# Side-chain swaps in a nanobody against an XRE family regulator

The target is an XRE family transcriptional regulator from Eubacteriales.

Target sequence: MFNNLNAEMARKKISIKALAEITGINYESLKNKMSGATEFKRNEMIQIKKEFPECSLDYLFATEDEKEV

Starting nanobody, numbered sequentially along the chain: QVQLVESGGGLVQAGGSLKVSCAASGRTLSVLSVAWFRQAPGKEREFVSGINSEGGTNYADSVKGRFTISRDNTKNTVSLQMDSLKPEDTAVYYCAASASGDLDRRAEEGYGYWGQGTQVTVSS

Predicted complex (target, then binder):
Amino acid sequence: MFNNLNAEMARKKISIKALAEITGINYESLKNKMSGATEFKRNEMIQIKKEFPECSLDYLFATEDEKEV
Amino acid sequence: QVQLVESGGGLVQAGGSLKVSCAASGRTLSVLSVAWFRQAPGKEREFVSGINSEGGTNYADSVKGRFTISRDNTKNTVSLQMDSLKPEDTAVYYCAASASGDLDRRAEEGYGYWGQGTQVTVSS
Repeated sequence: MFNNLNAEMARKKISIKALAEITGINYESLKNKMSGATEFKRNEMIQIKKEFPECSLDYLFATEDEKEV
Repeated sequence: QVQLVESGGGLVQAGGSLKVSCAASGRTLSVLSVAWFRQAPGKEREFVSGINSEGGTNYADSVKGRFTISRDNTKNTVSLQMDSLKPEDTAVYYCAASASGDLDRRAEEGYGYWGQGTQVTVSS
């Protein structure tokens, strides 16, 4: 679960649909990646980061549960 | 990723009107926020007006009452109608896009995708 990315999206009122449109990532694919069902590619993370210039990639894509797997 | 193209710039006399438009190819602007910024010679780029996906608008104080931002989702465009133009409005006008719905975003750092700009020149 990407708690930091979710929090920053909420702060800026960014919907998943809007994020998909501006980055060019397919909407259903983006939903699966944000839920953790599939992994983000590096270029996808870079495109998402453009919407959060004040945040590092490490911060945005940190997971609290990464310890298990 | 979104590609933005401005059009409609030109030379106009003071007191005149001009409309600049921002179009996207291959992407739908209807779910995005779009803002206009401008940069006059020797000045920093400044916020002019913005419109979010719900139709909410915001304007810099210097243009309120003279400029009107609008969205046409059928044409996939955002336009800025500029009335009662002054020489101080002379600048390169840029459109910028963001996925954020926040209307208080006036800083250029909040926009990741920018057009090339269109020149507006207001003669006295």

All structures and binding outcomes here are predictions from modelled interfaces, not measurements.

## Gly112Lys

Problem: The binder's Gly112, in CDR3, grazes target Lys50. Where is Gly112Lys predicted to land relative to the incumbent, the best design so far?

Solution: Far below it, with no reliable binding pose. A long, positive side chain may be crowded here and repelled by Lys50.

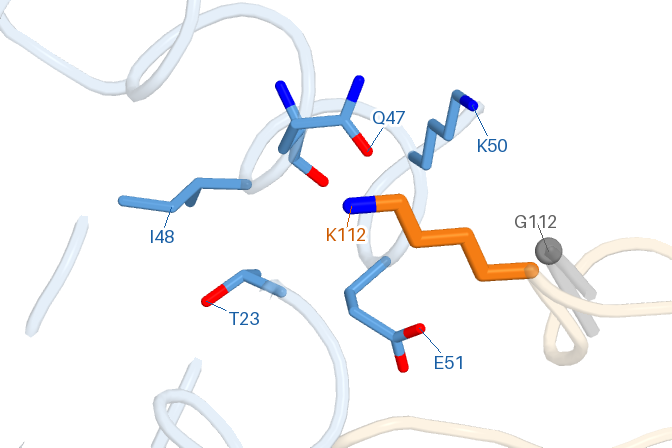
Gly112Lys overlaid on the earlier pose near target Lys50 and Glu51, with the old residue gray, the new orange and the target's residues blue. These views use one predicted model apiece and draw its polar contacts as dashes; a bond that most other predictions lack is treated as absent in the text.

## Ser100Lys

Problem: Ser100, in CDR3, rests against target Lys12 and hydrogen-bonds to its backbone. What does Ser100Lys do to predicted binding?

Solution: It weakens it, and the pose becomes uncertain. Lysine probably fits poorly where a small hydroxyl reaches the backbone, and it brings like charges together.

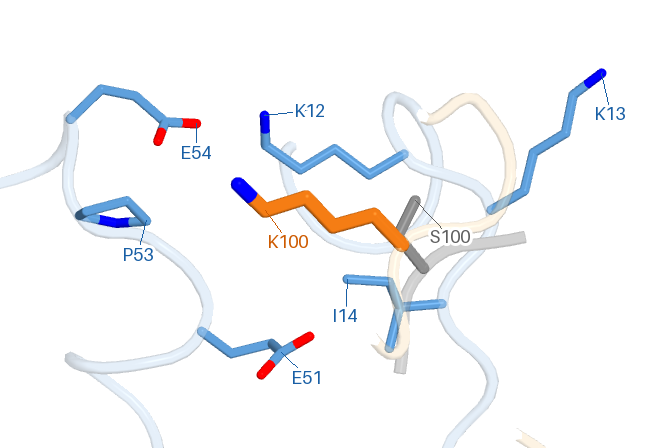
Ser100Lys beside target Lys12, Lys13 and Ile14.

## Arg27Leu + Asp102Pro + Tyr113Ser

Problem: CDR1's Arg27 touches target Glu21 and bonds to its backbone. In CDR3, Asp102 brushes target Lys12 and Lys13, while Tyr113 lies against target Ile22 and Lys50 and hydrogen-bonds to Gln47. Does this variant gain or lose predicted affinity?

Solution: It loses heavily, and no dependable pose emerges. Two contacting side chains shrink and proline may distort the loop, but no single swap can be blamed.

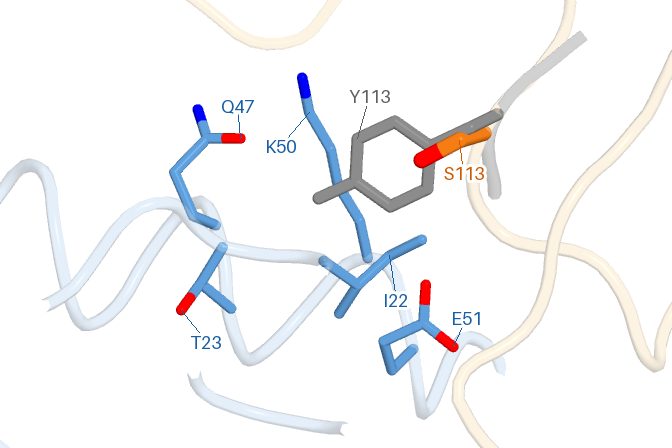
Tyr113Ser near target Ile22, Gln47 and Lys50.

## Ser98Lys

Problem: Ser98, in CDR3, hydrogen-bonds to target Glu51. After Ser98Lys, how well is the nanobody expected to bind?

Solution: Probably about as well as before. Lysine merely skims target Ile22 and forms no salt bridge. The bonds to Glu51 from Ser98 and the binder's Ala99 backbone both vanish, so they seem dispensable here.

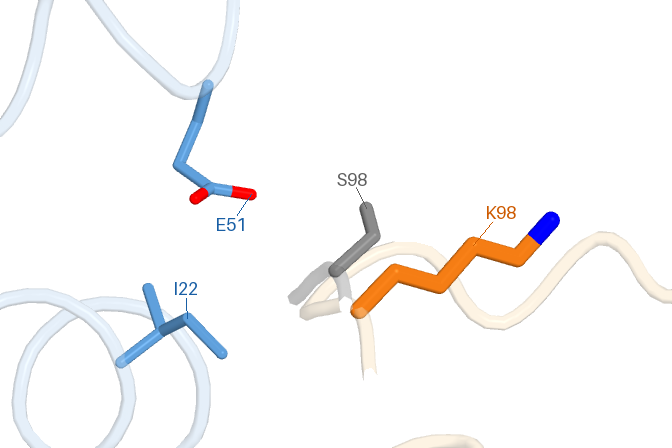
Ser98Lys with target Ile22 and Glu51.

## Gly101Gln + Glu109Val + Gly112Ser

Problem: In CDR3, Gly101 makes backbone-to-backbone hydrogen bonds with target Lys12 and Lys13. Glu109 and Gly112 lightly touch target Pro53 and Lys50, respectively. Where does the prediction place this variant against the incumbent?

Solution: Above it, so it becomes the incumbent. Gln101 keeps the Lys13 bond, Val109 settles on Pro53, and Ser112 hydrogen-bonds to target Glu51, although the binder's Ala99 loses its bond there. The added nonpolar contact and small hydrogen-bond donor may both help; their shares are unknown.

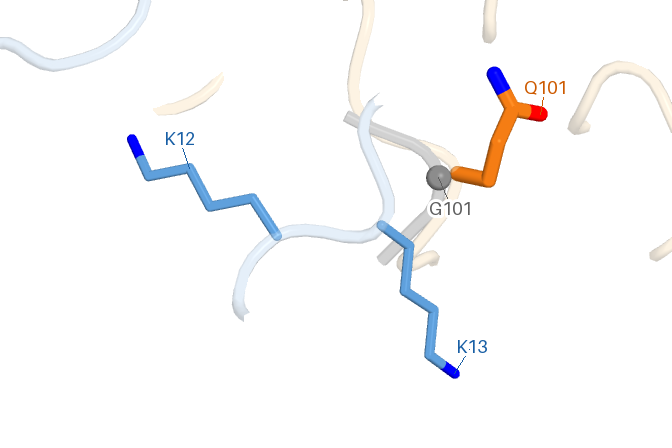
Gly101Gln next to target Lys12 and Lys13.

## Ala99Arg

Problem: Ala99, in CDR3, nestles against target Ile14, Ala18 and Ile22. How does Ala99Arg affect modelled binding?

Solution: Binding becomes much weaker, without a trustworthy pose. This nonpolar hollow likely has room for a methyl group but not a long, charged chain.

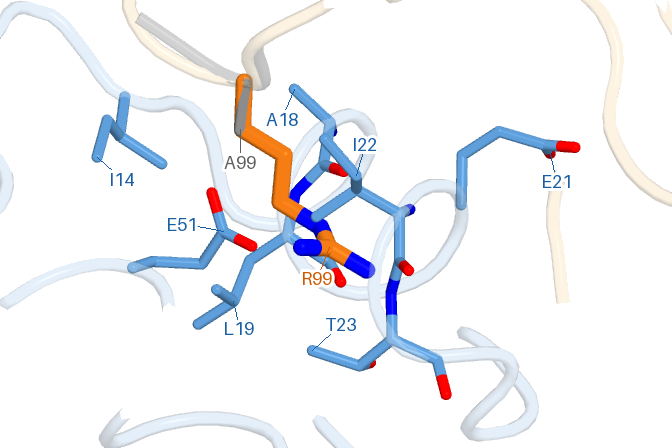
Ala99Arg overlaid on the earlier pose among target Ile14, Ala18 and Ile22.

## Ser100Tyr

Problem: Ser100 bonds to the backbone of target Lys12 and now contacts both Lys12 and Ile14. Is Ser100Tyr predicted to gain or lose affinity?

Solution: It loses a great deal, and its placement is unresolved. Since both lysine and neutral tyrosine do poorly, size is a likelier obstacle than charge alone.

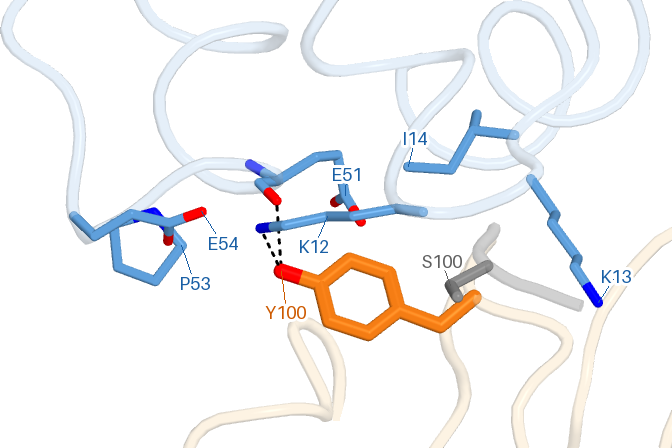
Ser100Tyr near target Lys12 and Ile14.

## Leu32Tyr

Problem: Leu32, in CDR1, lies against Ala18, Glu21 and Ile22 on a target helix. How well should the nanobody bind after Leu32Tyr, according to the model?

Solution: Probably far less well, and no convincing pose is found. A rigid ring with a polar tip may not fit where leucine covers the helix.

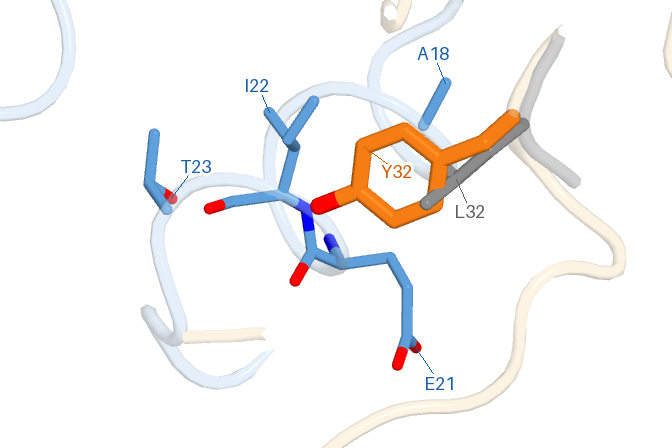
Leu32Tyr overlaid on the earlier pose by target Ala18, Glu21 and Ile22.

## Thr28Leu

Problem: Thr28, in CDR1, touches target Glu21 and hydrogen-bonds to it through its own backbone. Where does Thr28Leu land in predicted binding?

Solution: On par with the incumbent, which stays. Leucine keeps both interactions, though the binder's Val31 slips off target Ala18. A backbone bond plausibly cares little about the side chain.

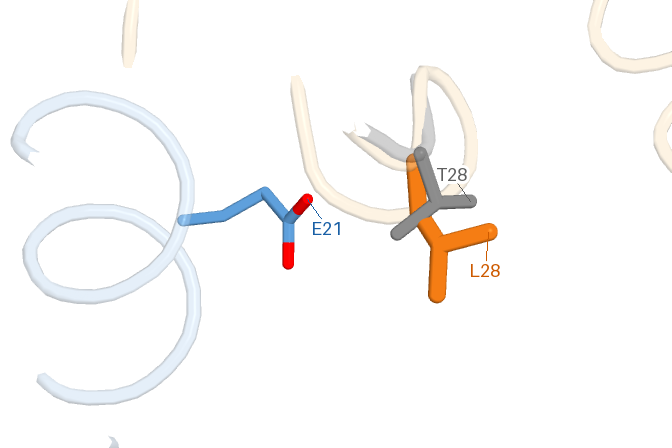
Thr28Leu beside target Glu21.

## Tyr113Arg

Problem: Tyr113 now rests on target Ile22 and bonds to its backbone. What consequence does Tyr113Arg have for predicted binding?

Solution: Binding strengthens, making this the incumbent. Arginine keeps both contacts and adds a hydrogen bond to target Gln47, despite the positive Lys50 nearby. The binder's Arg27 shifts its bond from target Glu21 to Gly24, and Ala99 regains its bond to target Glu51. A slender, flexible chain may let the loops seat better.

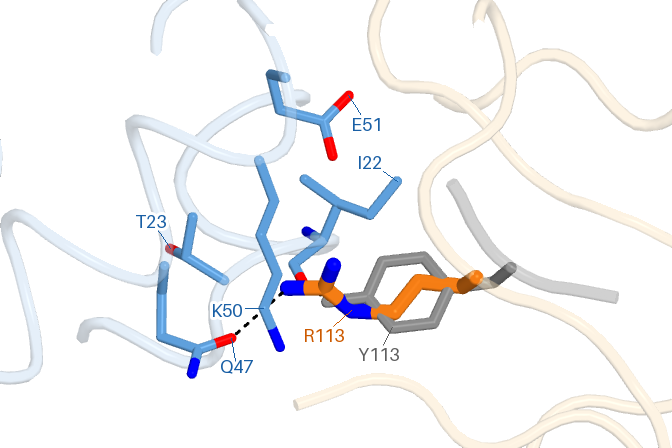
Tyr113Arg among target Ile22, Gln47 and Lys50.

## Arg113Trp

Problem: Arg113 covers target Ile22, bonds to its backbone and to Gln47, and sits near Lys50. Does Arg113Trp gain or lose computed affinity?

Solution: It loses affinity. Tryptophan keeps the Ile22 contacts and reaches target Glu21, but drops the Gln47 bond, while the binder's Arg27 leaves target Gly24. New contacts elsewhere in CDR3 apparently fail to offset an awkward, bulky ring.

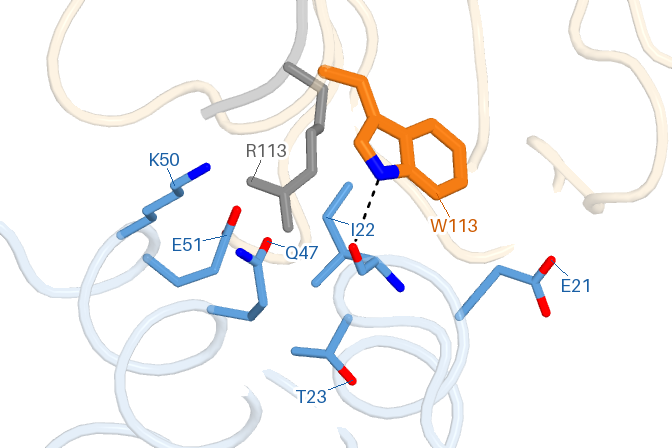
Arg113Trp near target Glu21, Ile22 and Gln47.

## Ala97Met

Problem: Ala97, in CDR3, only just reaches target Ile22. After Ala97Met, how good is predicted binding?

Solution: About the same, and the incumbent stays. Methionine presses on Ile22, but the binder's Arg27 moves from target Gly24 back to Glu21, and Thr28 loses packing there. Gains and losses may cancel.

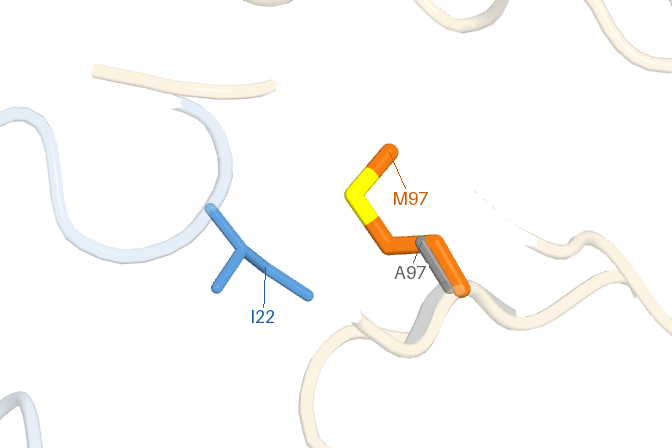
Ala97Met against target Ile22.

## Leu32Arg + Ser98Leu + Ser112Trp

Problem: Leu32 contacts target Ala18, Glu21 and Ile22; Ser98 grazes target Ile22 and Glu51; Ser112 touches target Lys50 and bonds to Glu51. Where is this variant predicted to stand?

Solution: Far below the incumbent, with no credible pose. Charge on the nonpolar patch or bulk at 112 could be responsible, echoing earlier swaps at 32 and 112, but neither is isolated.

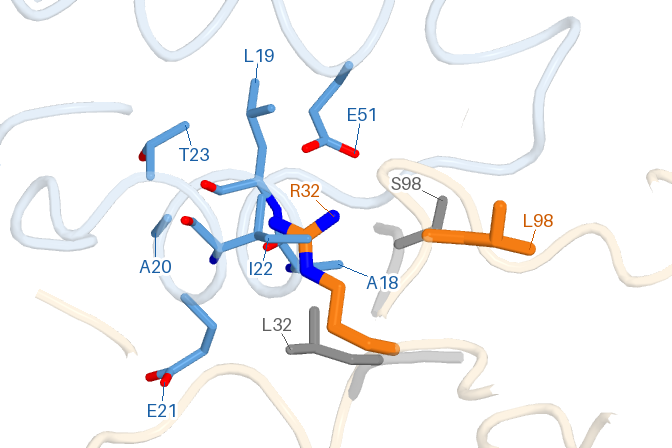
Leu32Arg + Ser98Leu overlaid on the earlier pose near target Ala18, Ile22 and Glu51.

## Gly110Tyr

Problem: Gly110, in CDR3, has no lasting contact with the target. What does Gly110Tyr mean for modelled binding?

Solution: Binding becomes stronger, and the variant takes over as incumbent. Tyrosine lies on target Pro53. Aromatic rings pair well with proline, and this one probably extends the interface into free space.

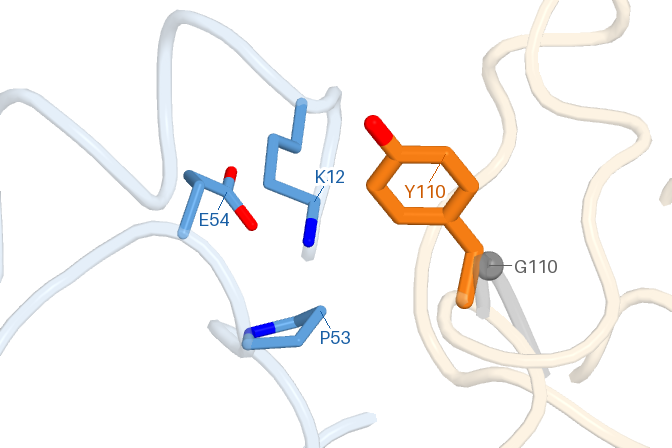
Gly110Tyr by target Pro53 and Glu54.

## Val31Tyr + Ser98Lys + Arg105Glu

Problem: CDR1's Val31 contacts target Ala18 and Glu21. In CDR3, Ser98 brushes target Ile22 and Glu51, and Arg105 rests on target Lys12. Is a gain or a loss of affinity expected?

Solution: A predicted gain, and all three swaps enter the incumbent. Tyr31 extends to target Lys17, Lys98 remains marginal, and Glu105 forms a salt bridge with Lys12, though near the negative target Glu54. Some contacts go, including the binder's Ser100 bond to Lys12. Wider helix coverage and the charge reversal are plausible causes, neither tested alone.

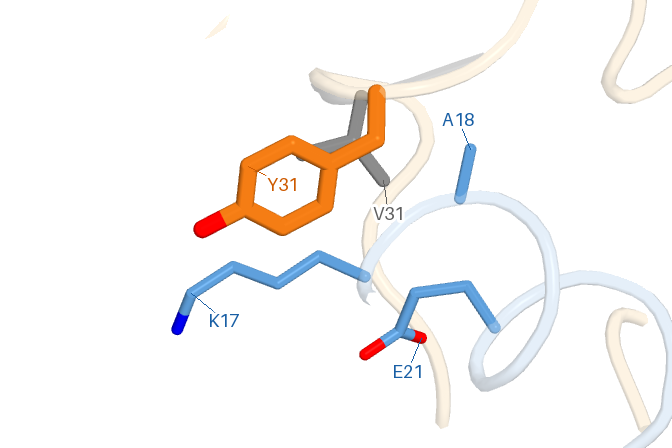
Val31Tyr along target Lys17, Ala18 and Glu21.

## Thr28Arg

Problem: Thr28 still touches target Glu21 and bonds to it through the binder's backbone. After Thr28Arg, how well is the nanobody predicted to bind?

Solution: Probably about as well, so threonine stays. The backbone bond survives, the packing goes, and no salt bridge appears. Again the backbone seems to do the work.

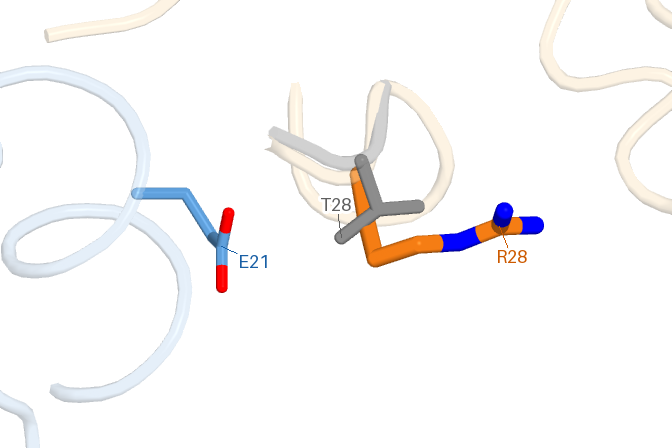
Thr28Arg beside target Glu21.

## Thr28Asn + Tyr31Trp + Lys98Arg

Problem: Thr28 touches and bonds to target Glu21, Tyr31 spans target Lys17, Ala18 and Glu21, and Lys98 skims target Ile22 and Glu51. Where does this variant land in the predictions?

Solution: Far below the incumbent. The swapped residues keep nearly all their contacts, except the packing at 28, while the binder's Val109 leaves target Pro53. These modest changes do not explain so large a drop.

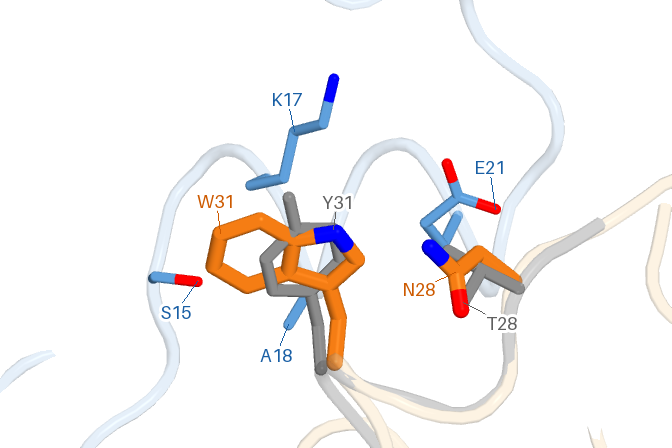
Tyr31Trp + Thr28Asn near target Lys17, Ala18 and Glu21.

## Arg113Gln

Problem: Arg113 rests on target Ile22, near Lys50, and bonds to Gln47 and the Ile22 backbone. How does Arg113Gln change predicted binding?

Solution: It is essentially unchanged, and arginine stays. Glutamine keeps only the Ile22 packing, which the binder's Val2 joins. Relief from Lys50 repulsion may balance the lost bonds, or a flexible shape may matter more than bonding.

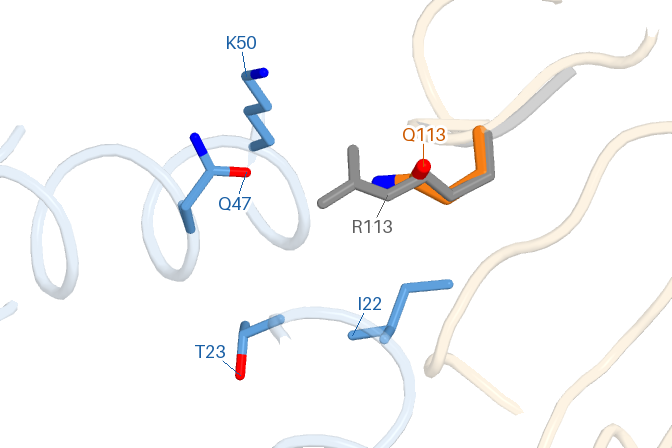
Arg113Gln with target Ile22, Gln47 and Lys50.

## Leu32Tyr + Ala99Phe + Tyr110Ile

Problem: Leu32 and Ala99 share target Ala18 and Ile22, with Ala99 also touching target Ile14 and bonding to Glu51. Tyr110 covers target Pro53 and Glu54 and hydrogen-bonds to the latter. Does this variant gain or lose modelled affinity?

Solution: It loses sharply, and the pose is unreliable. Leu32Tyr is very costly even alone, and a second ring at 99 likely adds crowding. The effect of Tyr110Ile cannot be separated.

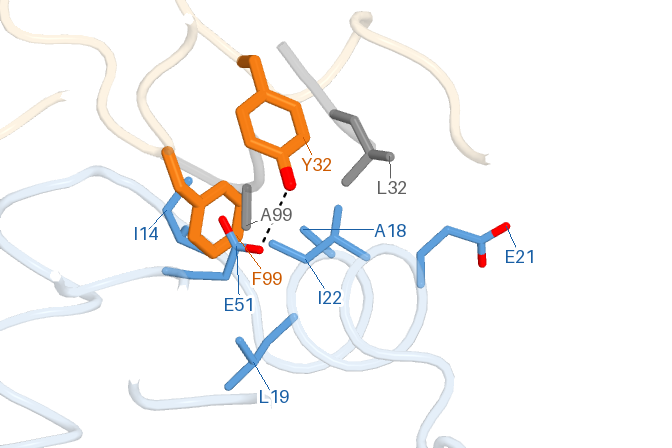
Ala99Phe + Leu32Tyr around target Ile14, Ala18 and Ile22.

## What this target wants from a binder

The best design carries Val31Tyr + Ser98Lys + Gly101Gln + Arg105Glu + Glu109Val + Gly110Tyr + Gly112Ser + Tyr113Arg. It is predicted to bind far better than the start, with a confidently modelled interface.

Final sequence: QVQLVESGGGLVQAGGSLKVSCAASGRTLSYLSVAWFRQAPGKEREFVSGINSEGGTNYADSVKGRFTISRDNTKNTVSLQMDSLKPEDTAVYYCAAKASQDLDERAEVYYSRWGQGTQVTVSS

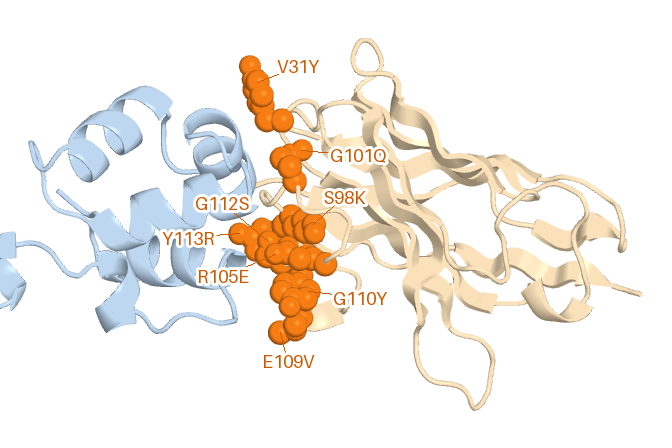
The whole final complex, with the target pale blue, the binder pale orange and side chains that differ from the start as orange spheres.

At the centre, the predictions favor a close nonpolar fit to target Ile14, Ala18 and Ile22: leucine at binder position 32 and alanine at 99, with a small serine at 100. At 113 they favor a long, flexible polar residue, arginine or glutamine, lying on target Ile22.

Toward the edges they favor Tyr110 on target Pro53. Supported only in combination are Val109 on that same proline, Tyr31 along the target helix, Glu105 opposite target Lys12, Ser112 bonding to target Glu51, and Gln101 pairing its backbone with the target's Lys12–Lys13 loop. Binder positions 28, 97 and 98 tolerate the single swaps tried without benefiting.

The predictions argue against bulky or positively charged replacements at binder positions 32, 99, 100 and 112, and against tryptophan at 113. Extra bulk appears to pay at the open rim, while the centre is best kept compact.